# Fitting a nanobody to a phage tail fibre protein

The target was a protein from the Klebsiella/Raoultella group containing a phage tail fibre N-terminal domain.

Target sequence: MSKKFSAILTAQGAERLAAAAVKGIPLGITHMAVGDGGGVLPVPSPDQTALINEQYRAPLNRLVIADQAANVIRAEMIMPSQAGGFWIREAALFDETGICLAVANLPESYKPLLAEGSGRFQVINIWLMVSQTADVQMIADPSVILATVEEVRRAGNNAKDYADDIVSTLENETREAITSAVSTAIREFWEAENPVGTVRFYSQHVDPNERYPWSTWTYTGENRTLRVAKSGRFERRRHRRQRYGHPAAGESSRRAG

The site combined an N-terminal helix with nearby strands and loops. The binder was a nanobody, with three variable loops (CDR1, CDR2 and CDR3) on a supporting framework. Both chains are numbered sequentially, without an antibody numbering scheme.

Starting nanobody: QVQLQESGGGLEQPGGSLRLSCATSGVDFRIYLEGWYRQAPGKQRELVATFASSGSTEYADFVEGRFTISRDNAKNTVYLQMNGLRPEDTAVYYCHAFVYLPGEPGNRHYWGQGTQVTVSS

All structures and outcomes were computed, and none was measured by experiment. Each candidate was made from the incumbent, the best design so far, and compared with it. The changes were all in the binder.

## The CDR1 and CDR3 loops

Changing Tyr32 to Ser in CDR1 was predicted to make the binder less potent than the starting design. This traded an aromatic ring for a small polar group, but neither design could be placed reliably on the target, so no contact explained the result.

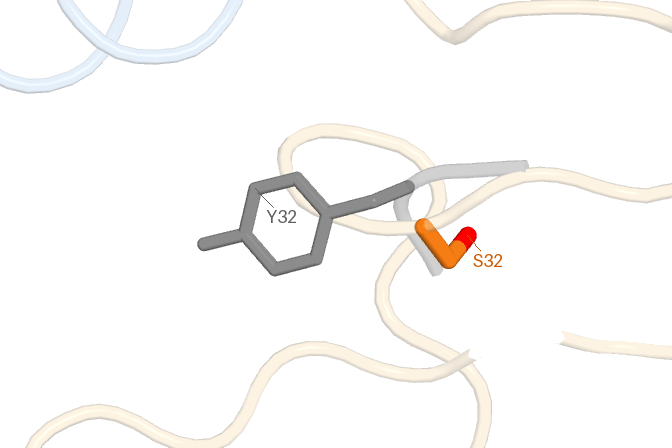
Tyr32 to Ser, with the old binder laid onto the new pose and no target residue near enough to draw; close-ups show old side chains in gray, new ones in orange and target residues in blue. The close-ups each come from a single predicted structure, whose polar contacts are dashed; the text follows the consensus of the predictions, so the two can differ.

With Leu33 to Pro in CDR1 and Gly106 to Leu in CDR3, the estimated affinity was lower than the incumbent's. Both changes restrict backbone freedom, but the binding position remained uncertain and neither could be singled out.

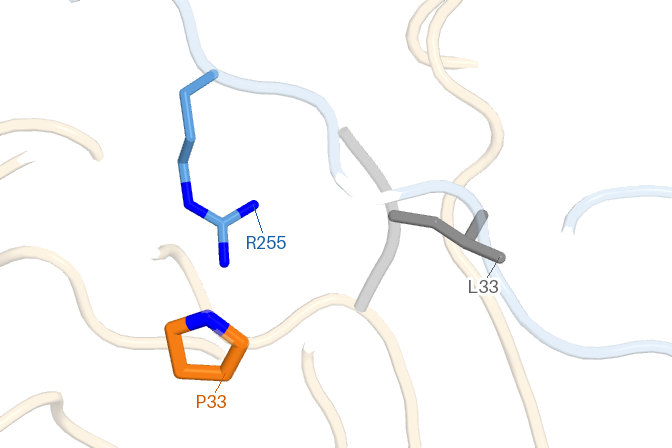
Leu33 to Pro, with the old binder laid onto the new pose and target Arg255 drawn.

Phe98 to Gly in CDR3 seemed, in the model, to disfavor complex formation. Removing the ring sacrificed nonpolar surface and may have loosened the loop, although no dependable pose was available to check this.

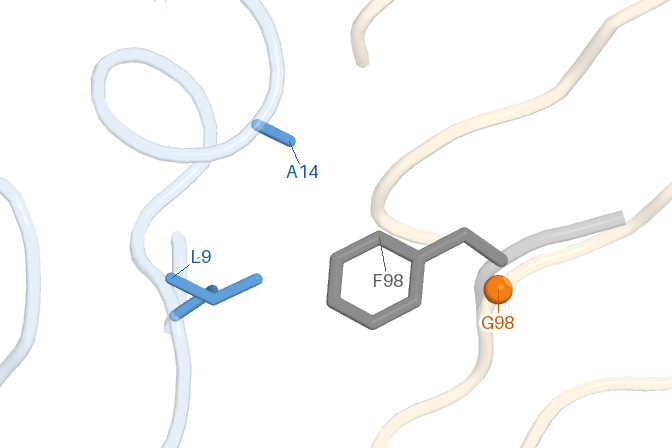
Phe98 to Gly, with target Leu9 and Ala14.

When Arg30 to His in CDR1 and Phe98 to Ile were set against the incumbent, the predicted advantage went to the incumbent. The pair gave up a dependable positive charge and an aromatic ring, and the docking stayed unresolved.

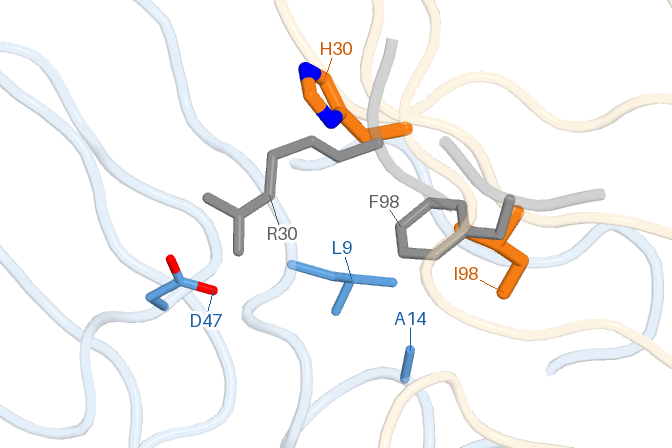
Phe98 to Ile and Arg30 to His, with target Leu9, Ala14 and Asp47.

The candidate carrying Tyr32 to Glu and Phe98 to Tyr was predicted to be affinity-lowering. Both side chains became more polar, but there was again no trustworthy interface to interpret. The starting design remained the incumbent.

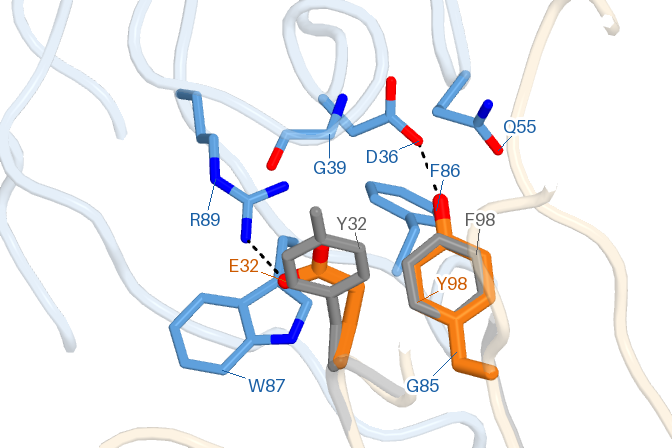
Phe98 to Tyr and Tyr32 to Glu, with the old binder laid onto the new pose and target residues including Asp36, Phe86, Trp87 and Arg89.

## Beside the target's strands and loops

Taken together, Pro105 to Gly and His109 to Ala in CDR3 appeared to favor binding strongly in the prediction. The binder now had a well-defined pose, with Gly105 grazing target Ser6 and Ile8, and Ala109 resting against target Asp135. Extra flexibility or reduced bulk may have let the loop settle, but their effects could not be separated. This candidate became the incumbent.

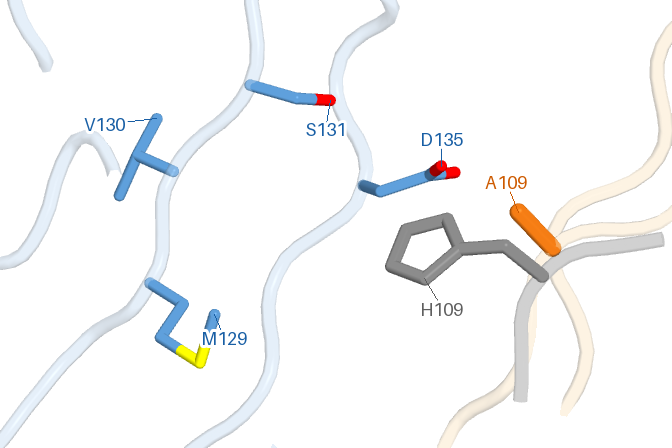
His109 to Ala, with target Met129, Val130, Ser131 and Asp135.

Tyr32 to Leu was predicted to make the binder far more potent, and it was carried forward. The tyrosine had hydrogen-bonded to the backbone of target Leu9 and lain against Thr10, Ala11, Ala14 and Pro46. Leucine kept only Ala11 and Pro46, but contacts appeared elsewhere: binder Ser56 met target Glu15, binder His96 hydrogen-bonded to target Asp135, and binder Phe98 reached target Val136.

A compact hydrophobic side chain probably suited this nonpolar patch and let the whole binder seat better. The polar Ser and Glu tried earlier would not have offered the same surface.

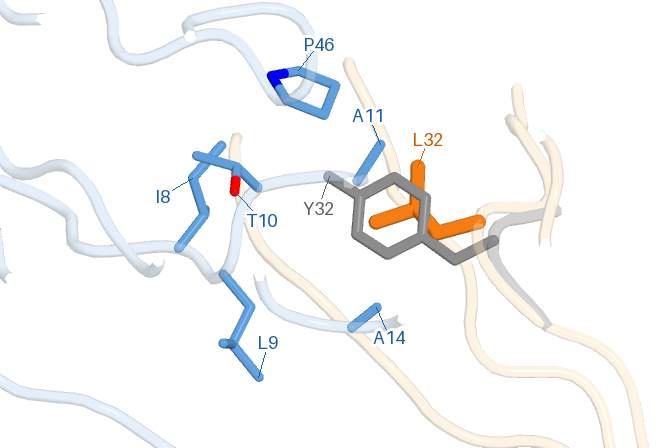
Tyr32 to Leu, with target Ile8, Leu9, Thr10, Ala11, Ala14 and Pro46.

## The helix face and its flanks

With Ser56 to Tyr in CDR2 and Ala109 to Tyr, the estimated affinity fell below the incumbent's. Tyr56 still touched target Glu15 but lacked the serine's hydrogen bond to it, while Tyr109 lay against target Val136 instead of Asp135. Binder Arg108 gained a salt bridge to Asp135, yet binder His96 lost its bond there and framework Tyr37 lost its hold on target Thr133. Either added ring may have been too bulky.

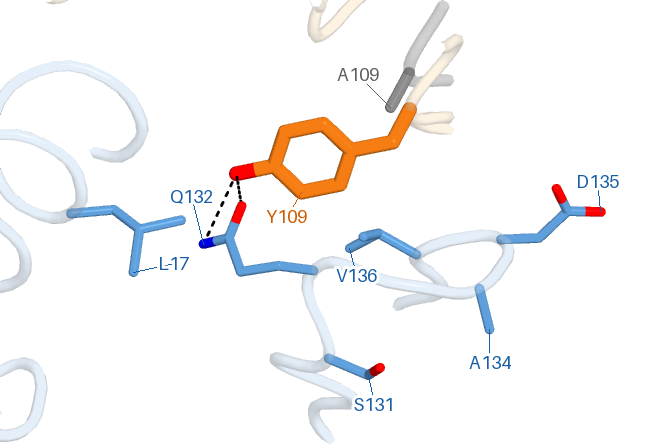
Ala109 to Tyr, with target Leu17, Ser131, Gln132, Ala134, Asp135 and Val136.

Ser54 to Thr in CDR2 with Gly106 to Asn seemed to leave predicted complex formation about the same, so the incumbent stayed. Threonine retained the hydrogen bond to target Glu15 and added packing against Ala11 and Glu15. Asn106 only brushed target Lys3, Ser6 and Ile8, much as glycine had brushed Ile8. Preserving the hydroxyl at position 54 probably kept the interaction that mattered.

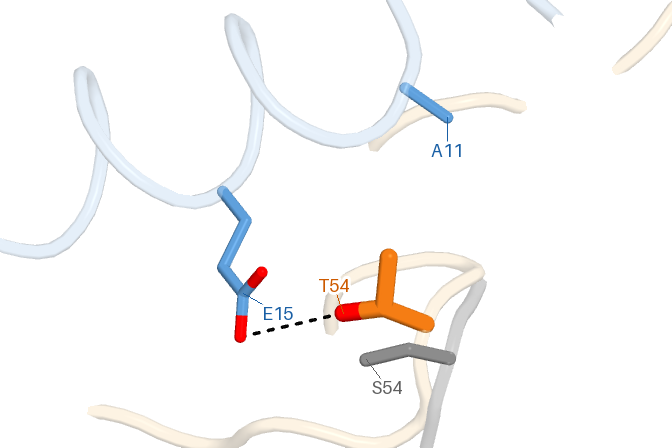
Ser54 to Thr, with target Ala11 and Glu15.

For Arg30 to His combined with Tyr100 to Met in CDR3, the prediction gave the incumbent a large advantage. Arginine had formed a salt bridge with target Asp47, whereas the shorter, mostly neutral histidine only skimmed Pro46 and Asp47. Methionine preserved the tyrosine's packing against target Ile8 and Pro46 but not its hydrogen bond to the Pro44 backbone.

Hydrogen bonds from binder His96 to target Asp135 and from the binder's Gly105 backbone to target Ser6 also disappeared. The loss of polar anchors plausibly explained the drop, though each change's share was unknown.

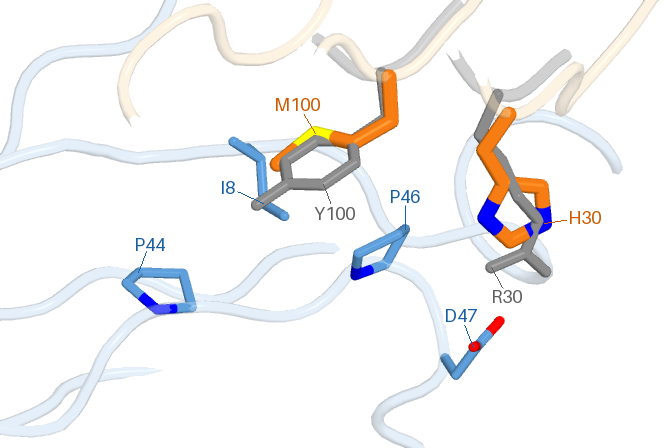
Tyr100 to Met and Arg30 to His, with target Ile8, Pro44, Pro46 and Asp47.

The candidate with Glu58 to Asp in CDR2 and Ala109 to Asp was predicted to be affinity-enhancing, and it became the incumbent. Asp58 lay against target Ala19 and Val22 just as glutamate had. Asp109 left the alanine's contact with target Asp135 and nestled against Ser131 and Gln132, hydrogen-bonding to the serine and to the glutamine's backbone.

Around it, binder Leu33 reached target Thr133, binder Phe98 exchanged target Val136 for Ser131, and framework Trp111 bonded to target Gln132. Binder Tyr37 lost its packing against Thr133, and binder His96 its bond to Asp135. A short hydrogen-bond acceptor appeared to suit this polar stretch, although Asp109 was not tested alone.

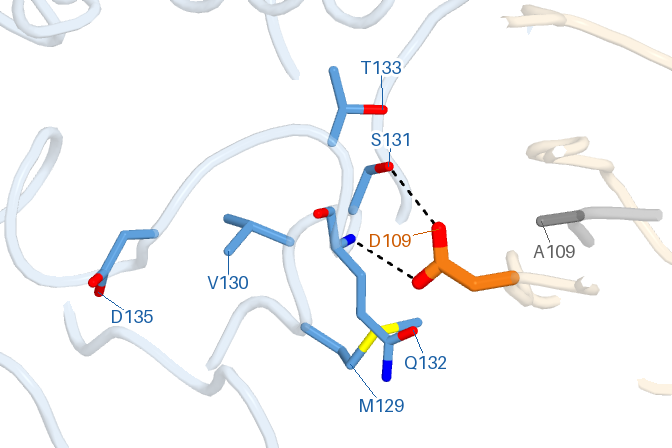
Ala109 to Asp, with target Met129 through Thr133 and Asp135.

As a pair, Leu33 to Phe and Ala52 to Tyr in CDR2 appeared roughly binding-neutral in the model and were not kept. Phe33 retained target Ala18 but traded Thr133 for Ala14. Tyr52 extended the alanine's contact with target Glu15 to Ala18 and Ala19, hydrogen-bonding to the backbone of the latter.

Binder Arg30, Leu32 and Tyr37 picked up contacts, but Leu32 lost target Pro46, framework Leu47 lost target Ala21, and binder Thr50 lost target Ala18. The larger rings seemed merely to redistribute the packing.

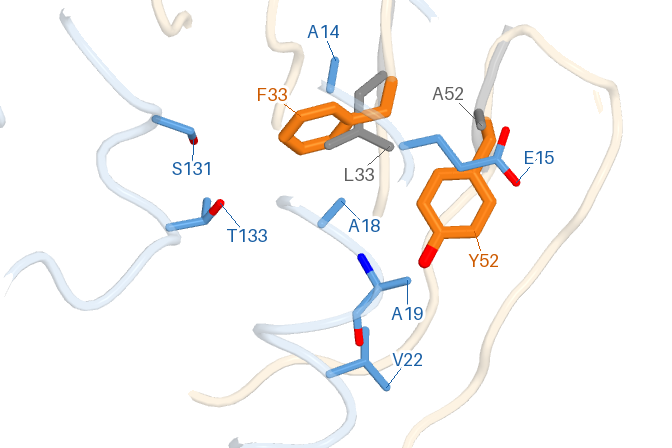
Leu33 to Phe and Ala52 to Tyr, with target Ala14, Glu15, Ala18, Ala19, Val22, Ser131 and Thr133.

## The rim of the interface

Gly106 to Val was predicted to leave the binder about equally potent, and the incumbent stayed. Like glycine, valine made only glancing contact with target Ile8. As with asparagine earlier, the added side chain apparently found little to engage.

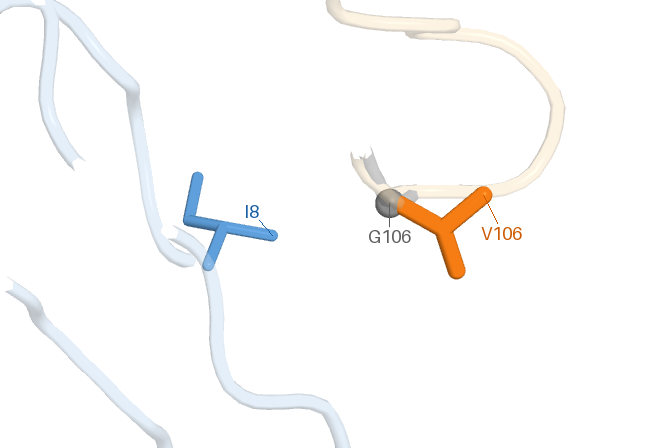
Gly106 to Val, with target Ile8.

With Arg30 to Lys and Asp109 to His, the estimated affinity was lower than the incumbent's. Lysine preserved the salt bridge to target Asp47, while histidine lay against target Asp135 and gave up the bonds to Ser131 and Gln132. Binder Asn107 gained packing against target Leu9, but the contacts that binder Leu33, Phe98 and Trp111 had gained alongside Asp109 vanished. This pointed to position 109 as the likelier cause, without isolating it.

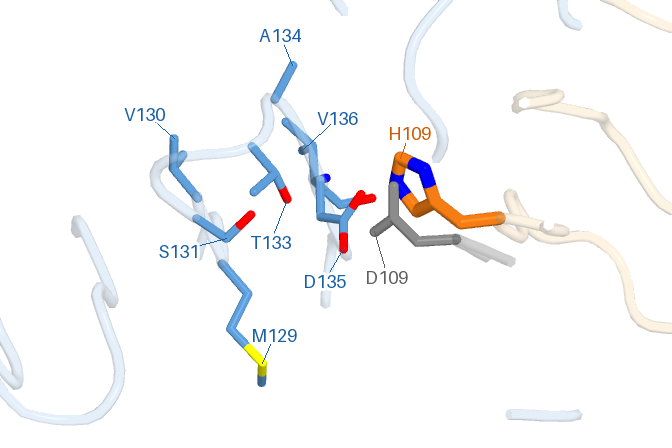
Asp109 to His, with target Met129, Val130, Ser131 and Thr133 through Val136.

Ser54 to Gln with Glu104 to Arg in CDR3 seemed, in the model, to disfavor complex formation. Glutamine touched target Ala11 but lost the hydrogen bond to Glu15 that both serine and threonine had made. Binder Arg30 gained a contact with target Pro46, and position 104 had no persistent contact with either side chain. The missing bond was the simplest explanation, though the charge reversal could have contributed.

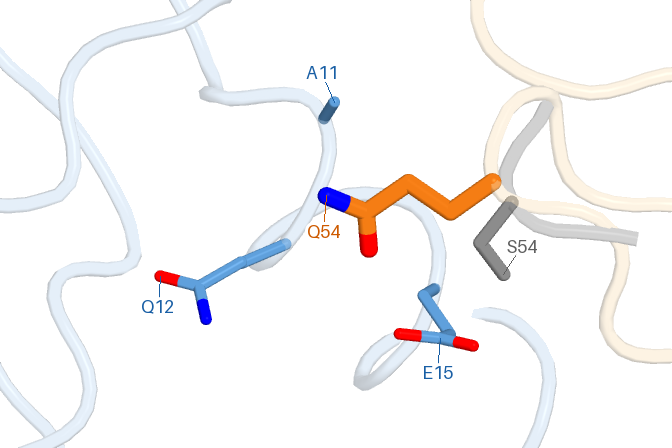
Ser54 to Gln, with target Ala11, Gln12 and Glu15.

## The assembled interface

The best design carried Tyr32 to Leu, Glu58 to Asp, Pro105 to Gly and His109 to Asp. It had a well-defined modelled interface and was predicted to bind far better than the start.

Final nanobody: QVQLQESGGGLEQPGGSLRLSCATSGVDFRILLEGWYRQAPGKQRELVATFASSGSTDYADFVEGRFTISRDNAKNTVYLQMNGLRPEDTAVYYCHAFVYLPGEGGNRDYWGQGTQVTVSS

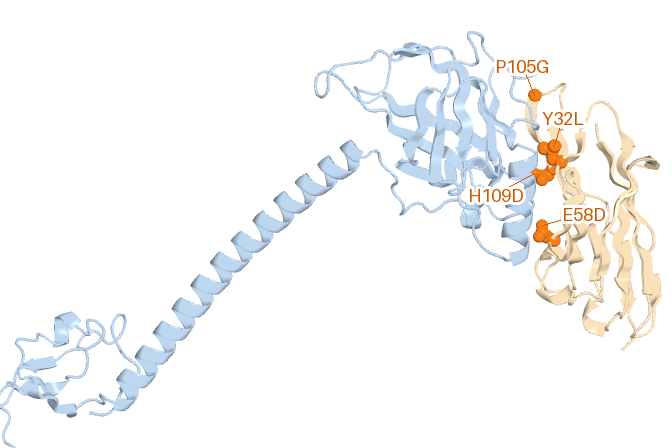
The whole final complex, with the target pale blue, the binder pale orange and side chains that differ from the start as orange spheres.

The predictions favored a hydrophobic centre bordered by polar anchors. The clearest preference was for a compact nonpolar side chain at binder position 32, against target Ala11 and Pro46. Binder Leu33, Leu47, Thr50 and Asp58 covered the helix from Ala18 to Val22, while binder Phe98 lay against target Leu9, Ala14 and Ser131.

The other preferences came from paired changes and were less certain. The target's Asp47 appeared to want a positive charge at binder position 30, and its Glu15 small hydroxyl side chains at 54 and 56. Tyrosine at binder position 100 combined packing with a bond to the target's Pro44 backbone. Glycine at 105 bonded through its backbone to target Ser6, and aspartate at 109 engaged target Ser131 and Gln132, beside the framework bonds from Tyr37 and Trp111.

The predictions argued against removing these anchors, replacing Phe98, or placing rings at binder positions 56 and 109. Extra bulk at 33, 52 and 106 brought no expected gain in binding.